The target is an avidin/streptavidin family protein from Fulvivirgaceae bacterium BMA12.

Target sequence: MELIGTWFNNQGYTLFIESSDNHTISGDFRFDTEKGQRRIPIEGVIAPNGKHTFSLLFSIHWSQYIASVDGYTHFCIQLTHESKGIAFDAHWIRHPDRPERKRLKKGILHFSKFDFKELSLN

Starting nanobody, numbered sequentially along its chain: QVQLVESGGSLVQPGGSLRLSCAASGRTFGIRAMGWFRQAPGKEREFVAAILWGLDIPNYADSAKGRFTLSRDNTKNTVYLQMNSLKPDDTAVYYCAASDKFTPFLRERTADYWGQGTQVTVSS

Predicted complex (target, then binder):
């Protein structure tokens, strides 16, 4: 499994995967704040969804880590077992803690093995 | 490079509402954080609200929580600050700010781009 290690995003987010087996991952989701780097623990599941494909799924409940932010962000990463694993897209959806009539928010974070901060220092 | 234009500032009564908007133009592909600061007369400029750009998560100062709602239009480079239950203490010039630094967290010190400001006055 090529998932273990550090994955960088060009918005300044970092996904660190500390351990991985055929069913689960653990690690943290990181970004810098005024008070230093925030590190949010994640635990995720690996779900097969085809002969050669799987999904990596994890969630962050924001208010447990940042009191001013409510709701959840759920991440889905679609990979193949044959992937060489230098980059992926994490699709996310976000909903508030309490029921609302608002449309769910969605987006994509692109992660890669390359640290974008080092590229900008050239 | 990036120009920010605020609008929506006005005179309102206490308890009233305003919606501020900030439109970004120019080379906006590099924006990684965008949000609002304010400066009341005789005070230092203070953070109000910002969006963690890649996750579209609003973050608010204590003084804004529960009363202000920050949103953005993903098809336009525009953020909106809906201000409800306005108090005289909210009177200030409101500034839009943006950053192209490699961090989603907006700080005054790291903000590269600033708008001209829009005046909000809450008075009976």
């Amino acid at each position: 499994m090529e998932l273990i290690g550090t994955w960088f995003n060009n918005q300044g987010y970092t996904l660190f995967i500390e351990s991985s087996d055929n069913h689960t991952i653990s690690g943290d989701f990181r970004f810098d704040t005024e008070k230093g780097q925030r590190r949010i623990p994640i635990e995720g599941v690996i779900a097969p969804n085809g002969k050669h494909t799987f999904s990596l799924l994890f969630s962050i409940h924001w208010s447990q880590y940042i009191a001013s932010v409510d709701g959840y962000t759920h991440f889905c990463i679609q990979l193949t077992h044959e992937s060489k694993g230098i980059a992926f897209d994490a699709h996310w959806i976000r909903h508030p803690d309490r029921p609302e009539r608002k449309r769910l928010k969605k987006g994509i974070l692109h992660f890669s093995k390359f640290d974008f901060k080092e590229l900008s220092l050239n | 490079q990036v120009q920010l234009v605020e609008s929506g500032g006005s005179l309102v009564q206490p308890g009233g509402s305003l919606r501020l908007s900030c439109a970004a133009s120019g080379r906006t592909f590099g924006i990684r954080a965008m949000g609002w600061f304010r400066q009341a007369p005789g005070k230092e400029r203070e953070f109000v609200a910002a969006i963690l750009w890649g996750l579209d998560i609003p973050n608010y100062a204590d003084s804004a929580k529960g009363r202000f709602t920050l949103s953005r239009d993903n098809t336009k480079n525009t953020v909106y600050l809906q201000m409800n239950s306005l108090k005289p203490d909210d009177t200030a010039v409101y500034y839009c700010a943006a950053s192209d630094k490699f961090t989603p967290f907006l700080r005054e010190r790291t903000a590269d781009y600033w708008g001209q400001g829009t005046q909000v006055t809450v008075s009976s």

Every structure and every shift in binding described here comes from computation rather than measurement.

In the starting nanobody, the first baseline, Ile31 in CDR1 grazes the target's Gln11, and the backbone of Gly54 in CDR2 hydrogen-bonds to the target's Trp92. What do I31A and G54K do together?

Prediction: Binding is weaker, and the mutant has no reliable pose. Lysine may be too long for a spot where the backbone lies against the target, though I31A could also contribute. The baseline stays.

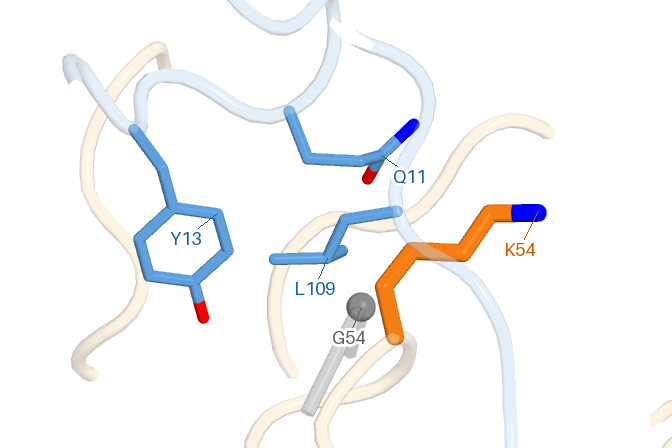
G54K near the target's Gln11, Tyr13 and Leu109, with the old side chain gray, the new one orange and target residues blue. Here and below, any dashes link polar atoms that lie close in one sampled model; some don't hold up in repeat predictions, and the text doesn't count them.

Gly30 in CDR1 has no lasting contact, while in CDR2 Leu52 brushes the target's Tyr13 and Asn59 hydrogen-bonds to its Ser68. How does a mutant with G30S, L52F and N59D fare?

Prediction: It binds more strongly and becomes the baseline. Ser30 still has no steady partner, Phe52 packs against the target's Ile66, and Asp59 keeps the hydrogen bond while reaching the target's Val69. The pose shifts, giving the nanobody's Arg32 a salt bridge to the target's Asp32 but costing Asp56 its bridge to the target's Lys105. Added hydrophobic packing may help, though no single change can be credited.

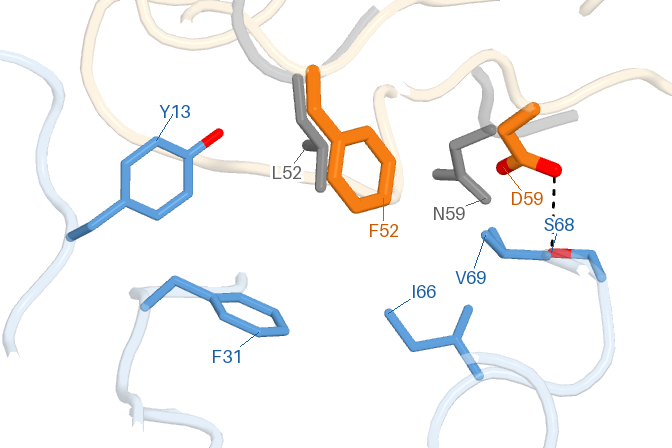
L52F and N59D with the target's Tyr13, Phe31, Ile66, Ser68 and Val69.

Asp59 now touches Ser68 and Val69 in a target loop. What follows from D59G?

Prediction: Binding is much weaker, with no dependable pose, so Asp59 stays. Glycine probably gives up the side chain's hold on that loop and may loosen the nanobody's own backbone.

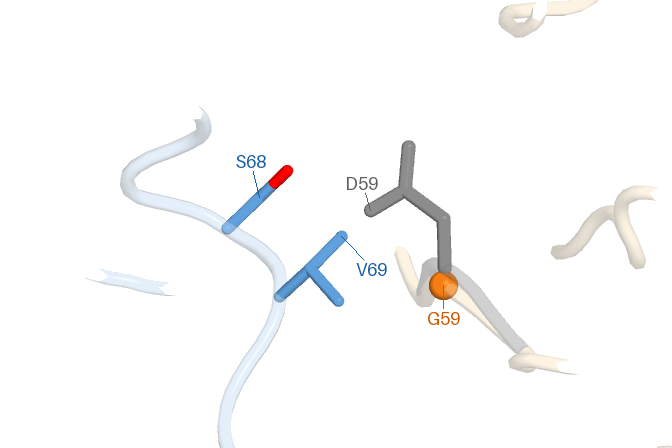
D59G overlaid on the baseline pose beside the target's Ser68 and Val69.

Besides its salt bridge, Arg32 in CDR1 packs against the target's Gln11 and Gly12 and sits near its like-charged Lys117. In CDR3, Phe102 rests on the target's Asp32, Thr33 and Glu34, and Arg109 skims that glutamate. What about R32Q, F102S and R109H?

Prediction: This mutant binds far more weakly, cannot be placed with confidence and is dropped. Removing two arginines beside an acidic loop could be costly, as could serine at 102, but the effects cannot be separated.

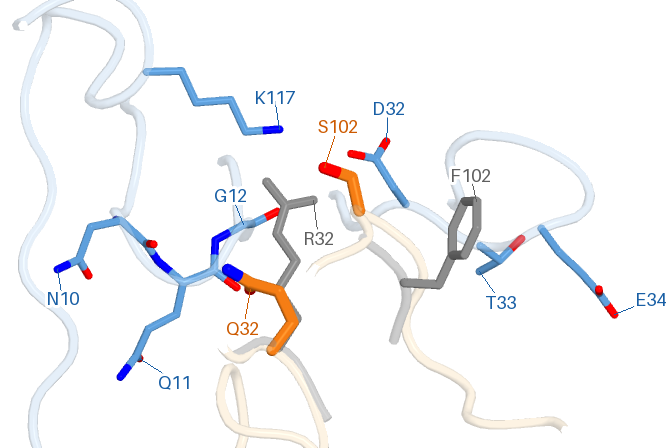
R32Q and F102S on the baseline pose, near the target's Gln11, Gly12, Asp32, Thr33, Glu34 and Lys117.

Ile57 in CDR2 packs against the target's Trp62, Val69 and Arg94. Asp59 holds the target's Ser68, and Thr103 in CDR3 shares a backbone hydrogen bond with its Asp32. What happens with I57K, D59N and T103K?

Prediction: Much weaker binding results, without a credible pose, and the baseline stands. Lys57 is one suspect, since it would bring positive charge into a largely hydrophobic patch beside an arginine.

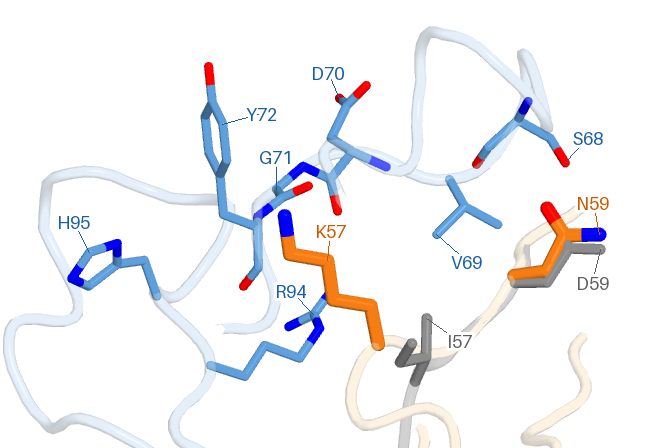
I57K and D59N superimposed on the baseline pose near the target's Ser68, Val69, Asp70 and Arg94.

With Ile57 still against the target's Trp62, Val69 and Arg94, what does I57L do alone?

Prediction: Binding is stronger, and Leu57 is carried forward. It touches the same residues, so the contacts do not explain the gain. Leucine branches farther from the backbone and may fit the patch more comfortably.

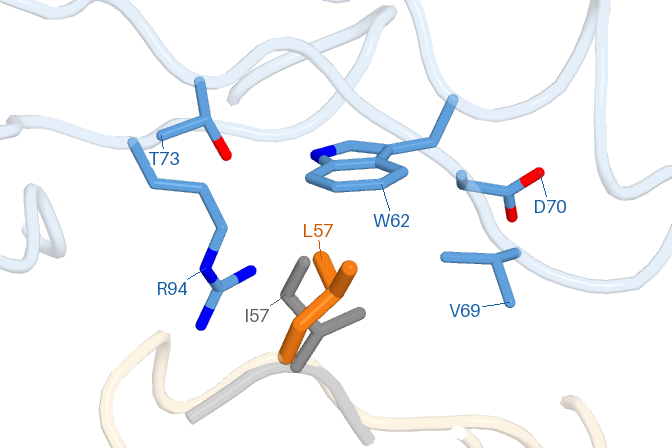
I57L among the target's Trp62, Val69, Asp70, Thr73 and Arg94.

In this baseline, Phe52 packs against the target's Phe31 and Ile66, and Lys101 in CDR3 lightly touches its Asp32. How do F52I and K101L affect binding?

Prediction: They weaken it, and neither is kept. Ile52 only grazes the target's Tyr13, while Leu101 packs against its Glu34. Isoleucine probably cannot fill the ring's space, although losing a positive charge near acidic residues may also matter.

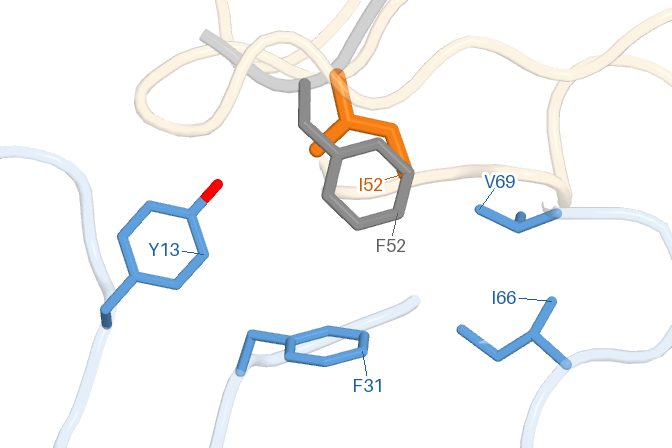
F52I with the target's Tyr13, Phe31, Ile66 and Val69.

Leu57 lies against the target's Trp62, Val69 and Arg94. What is the effect of L57P?

Prediction: The mutant binds much more weakly and has no trustworthy pose, so leucine remains. Proline has less reach and restricts the backbone, which may distort CDR2.

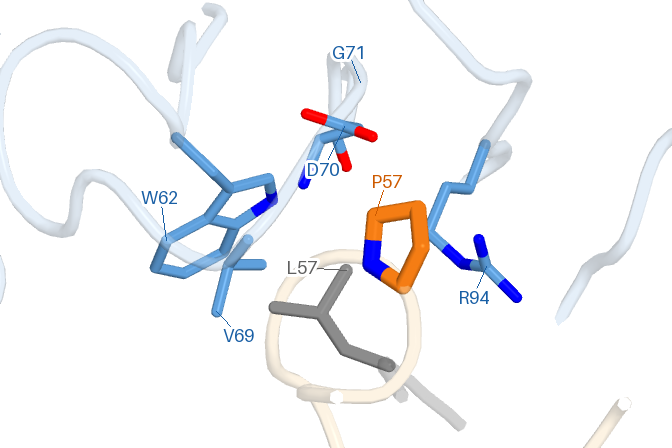
L57P placed on the baseline pose beside the target's Trp62, Val69 and Arg94.

Phe102 covers the target's loop around Asp32, Thr33 and Glu34. What does F102N bring?

Prediction: Binding becomes far weaker, no convincing pose emerges, and the change is discarded. A short polar side chain may sit badly here or alter the shape of CDR3, but the contacts do not settle the cause.

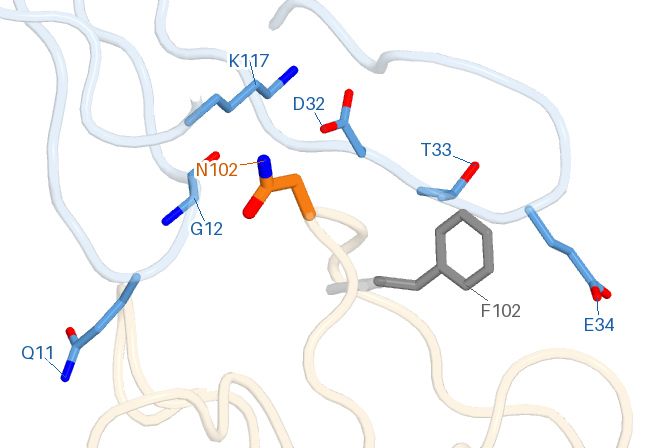
F102N overlaid on the baseline pose near the target's Asp32, Thr33 and Glu34.

Leu57 fills the patch at the target's Trp62, Val69 and Arg94, and Arg107 in CDR3 hydrogen-bonds to its Ser68. How do L57Y and R107L fare?

Prediction: The pair gives much weaker binding with no reliable pose, leaving the baseline in place. Tyrosine may crowd the patch, and leucine's side chain cannot form a hydrogen bond; either could be responsible.

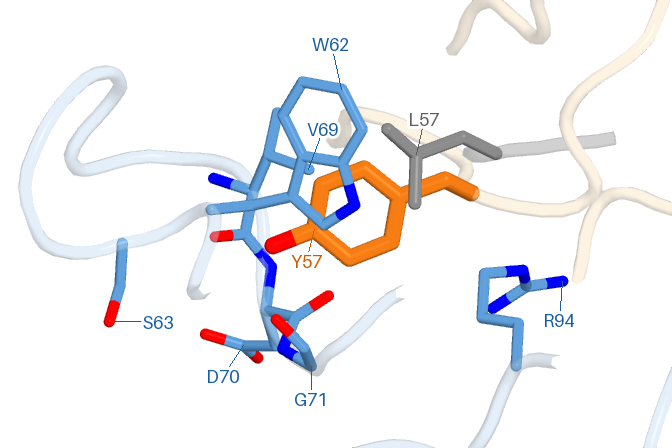
L57Y on the baseline pose, with the target's Trp62, Ser63, Val69 and Arg94.

Pro104 in CDR3 packs against the target's Phe31, and Leu57 has the same partners as before. What comes of combining L57A and P104M?

Prediction: Binding is far weaker and the pose is uncertain, so both are set aside. Alanine probably leaves the patch underfilled, while methionine may relax a turn that proline holds in shape.

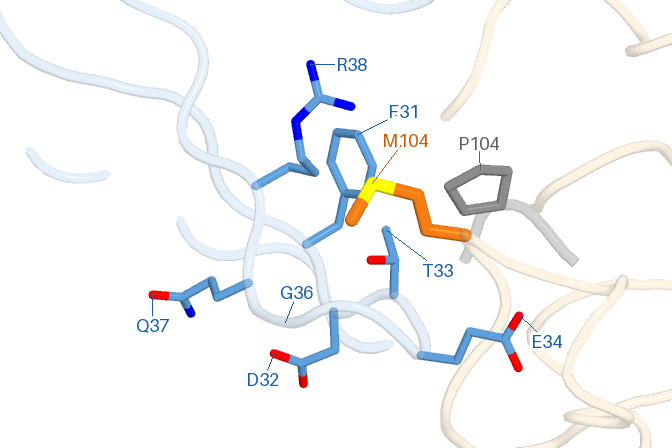
P104M superimposed on the baseline pose near the target's Phe31, Asp32, Thr33 and Glu34.

Gly54 meets the target's Trp92 through its backbone, and Phe102 rests on the target's Asp32, Thr33 and Glu34. What do G54A and F102G do?

Prediction: Binding is much stronger, and this mutant becomes the baseline. Ala54 keeps the backbone bond and packs against the target's Gln11, while Gly102 has no lasting contact. The nanobody's Phe52 gains the target's Tyr13, Asp56 forms a salt bridge to its Arg94, and framework Tyr60 makes a backbone hydrogen bond with its Ser68.

A methyl group may fill a gap too small for lysine, and glycine may let CDR3 settle in a way asparagine cannot. Neither change is tested alone, but the ring at 102 is evidently dispensable in this combination.

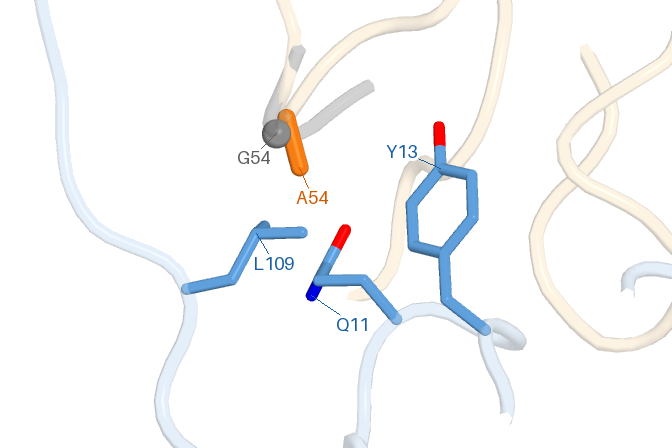
G54A beside the target's Gln11, Tyr13 and Leu109.

Phe52 now packs against the target's Tyr13 and Phe31, and Leu57 against its Trp62, Val69 and Arg94. What happens with F52I and L57D?

Prediction: The mutant binds far more weakly, lacks a dependable pose and is not kept. Aspartate could in principle pair with the arginine, but burying its charge against tryptophan and valine is probably costly. Losing the ring at 52 may add to the penalty.

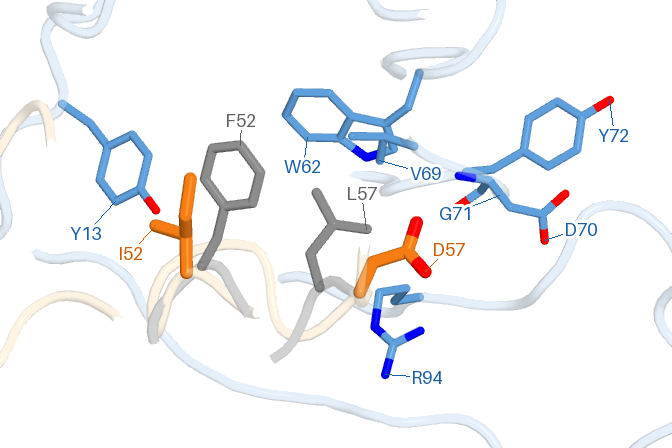
L57D and F52I laid on the baseline pose near the target's Tyr13, Trp62, Val69 and Arg94.

Asp59 still hydrogen-bonds to the target's Ser68 and touches its Val69. What does D59N do by itself?

Prediction: Binding is about the same, and the baseline keeps aspartate. Asn59 packs against both residues without the hydrogen bond, suggesting that a side chain of this size matters more than its charge or that bond. The earlier mutant containing D59N therefore probably suffered from I57K, T103K or both.

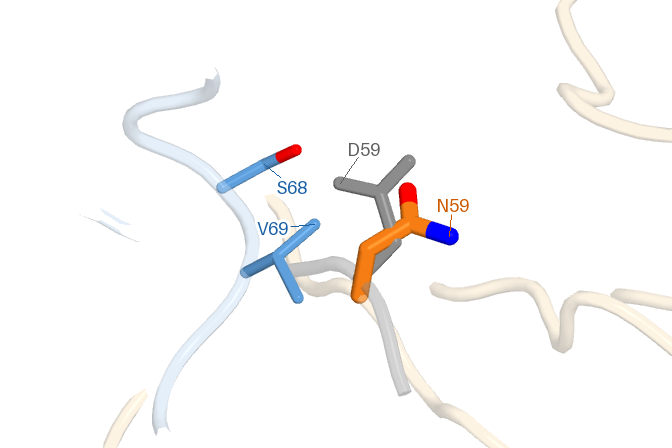
D59N next to the target's Ser68 and Val69.

Arg32 packs against the target's Gln11. Leu55 in CDR2 nestles among the target's Tyr13, Trp62, Phe75, Trp92 and Leu109, with Leu57 on its neighbouring patch. What results from R32S, L55T and L57I?

Prediction: Binding is much weaker and the pose shifts, so the baseline stays. Thr55 hydrogen-bonds to the target's Tyr13 but loses its Trp62, Phe75 and Trp92. Ser32 has no steady contact, Ile57 misses the target's Arg94, and Asp59 leaves its loop. One polar bond probably cannot replace so much hydrophobic packing, though all three changes may contribute.

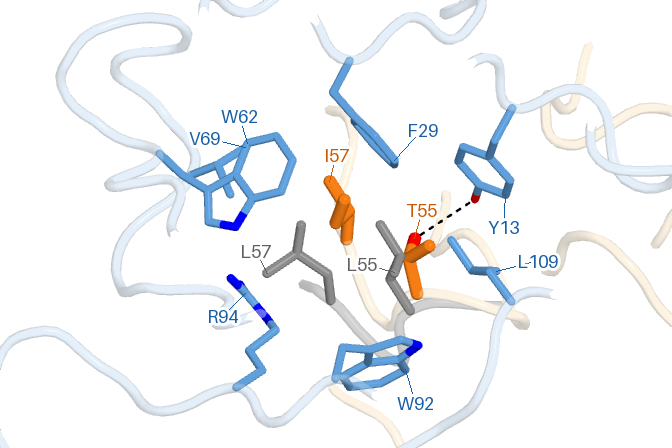
L55T and L57I with the target's Tyr13, Phe29, Trp62, Val69, Trp92, Arg94 and Leu109.

The best design overall is the baseline set by G54A and F102G, which also carries G30S, L52F, I57L and N59D. Its modelled interface is confident, and its predicted binding is much stronger than that of the starting nanobody.

Final sequence: QVQLVESGGSLVQPGGSLRLSCAASGRTFSIRAMGWFRQAPGKEREFVAAIFWALDLPDYADSAKGRFTLSRDNTKNTVYLQMNSLKPDDTAVYYCAASDKGTPFLRERTADYWGQGTQVTVSS

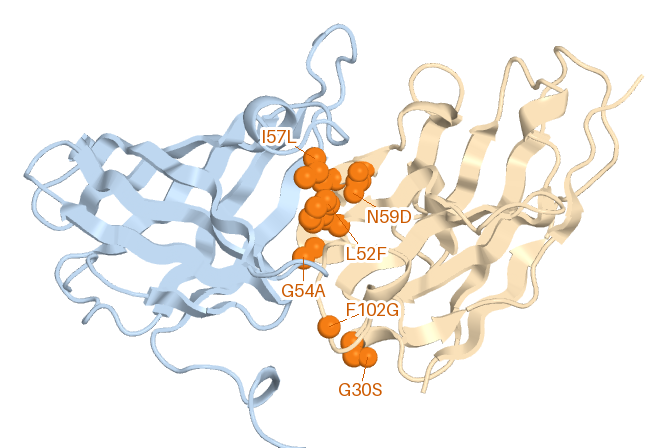
The whole final complex, with the target pale blue, the nanobody pale orange and side chains that differ from the start as orange spheres.

Against this target, the predictions favor a well-fitted hydrophobic CDR2: leucine at 55 in the target's aromatic pocket, leucine at 57 against its Trp62, Val69 and Arg94, and phenylalanine at 52 against its Tyr13 and Phe31. They also favor alanine at 54 paired with glycine at 102, and aspartate or asparagine at 59 beside the target's Ser68.

Around that core, the favored design keeps Asp56 for salt bridges to the target's Arg94 and Lys105, and Arg32 against its Gln11. Thr103, Pro104, Phe105 and Arg107 in CDR3 cover the target's stretch from Phe31 to Glu34. None of these residues is changed alone, so their individual roles are less certain.

The clearest changes to avoid are proline at 57, glycine at 59 and asparagine at 102. Mutants with several changes also argue, less directly, against lysine at 54, isoleucine at 52, threonine at 55, and charged, tiny or bulky side chains at 57.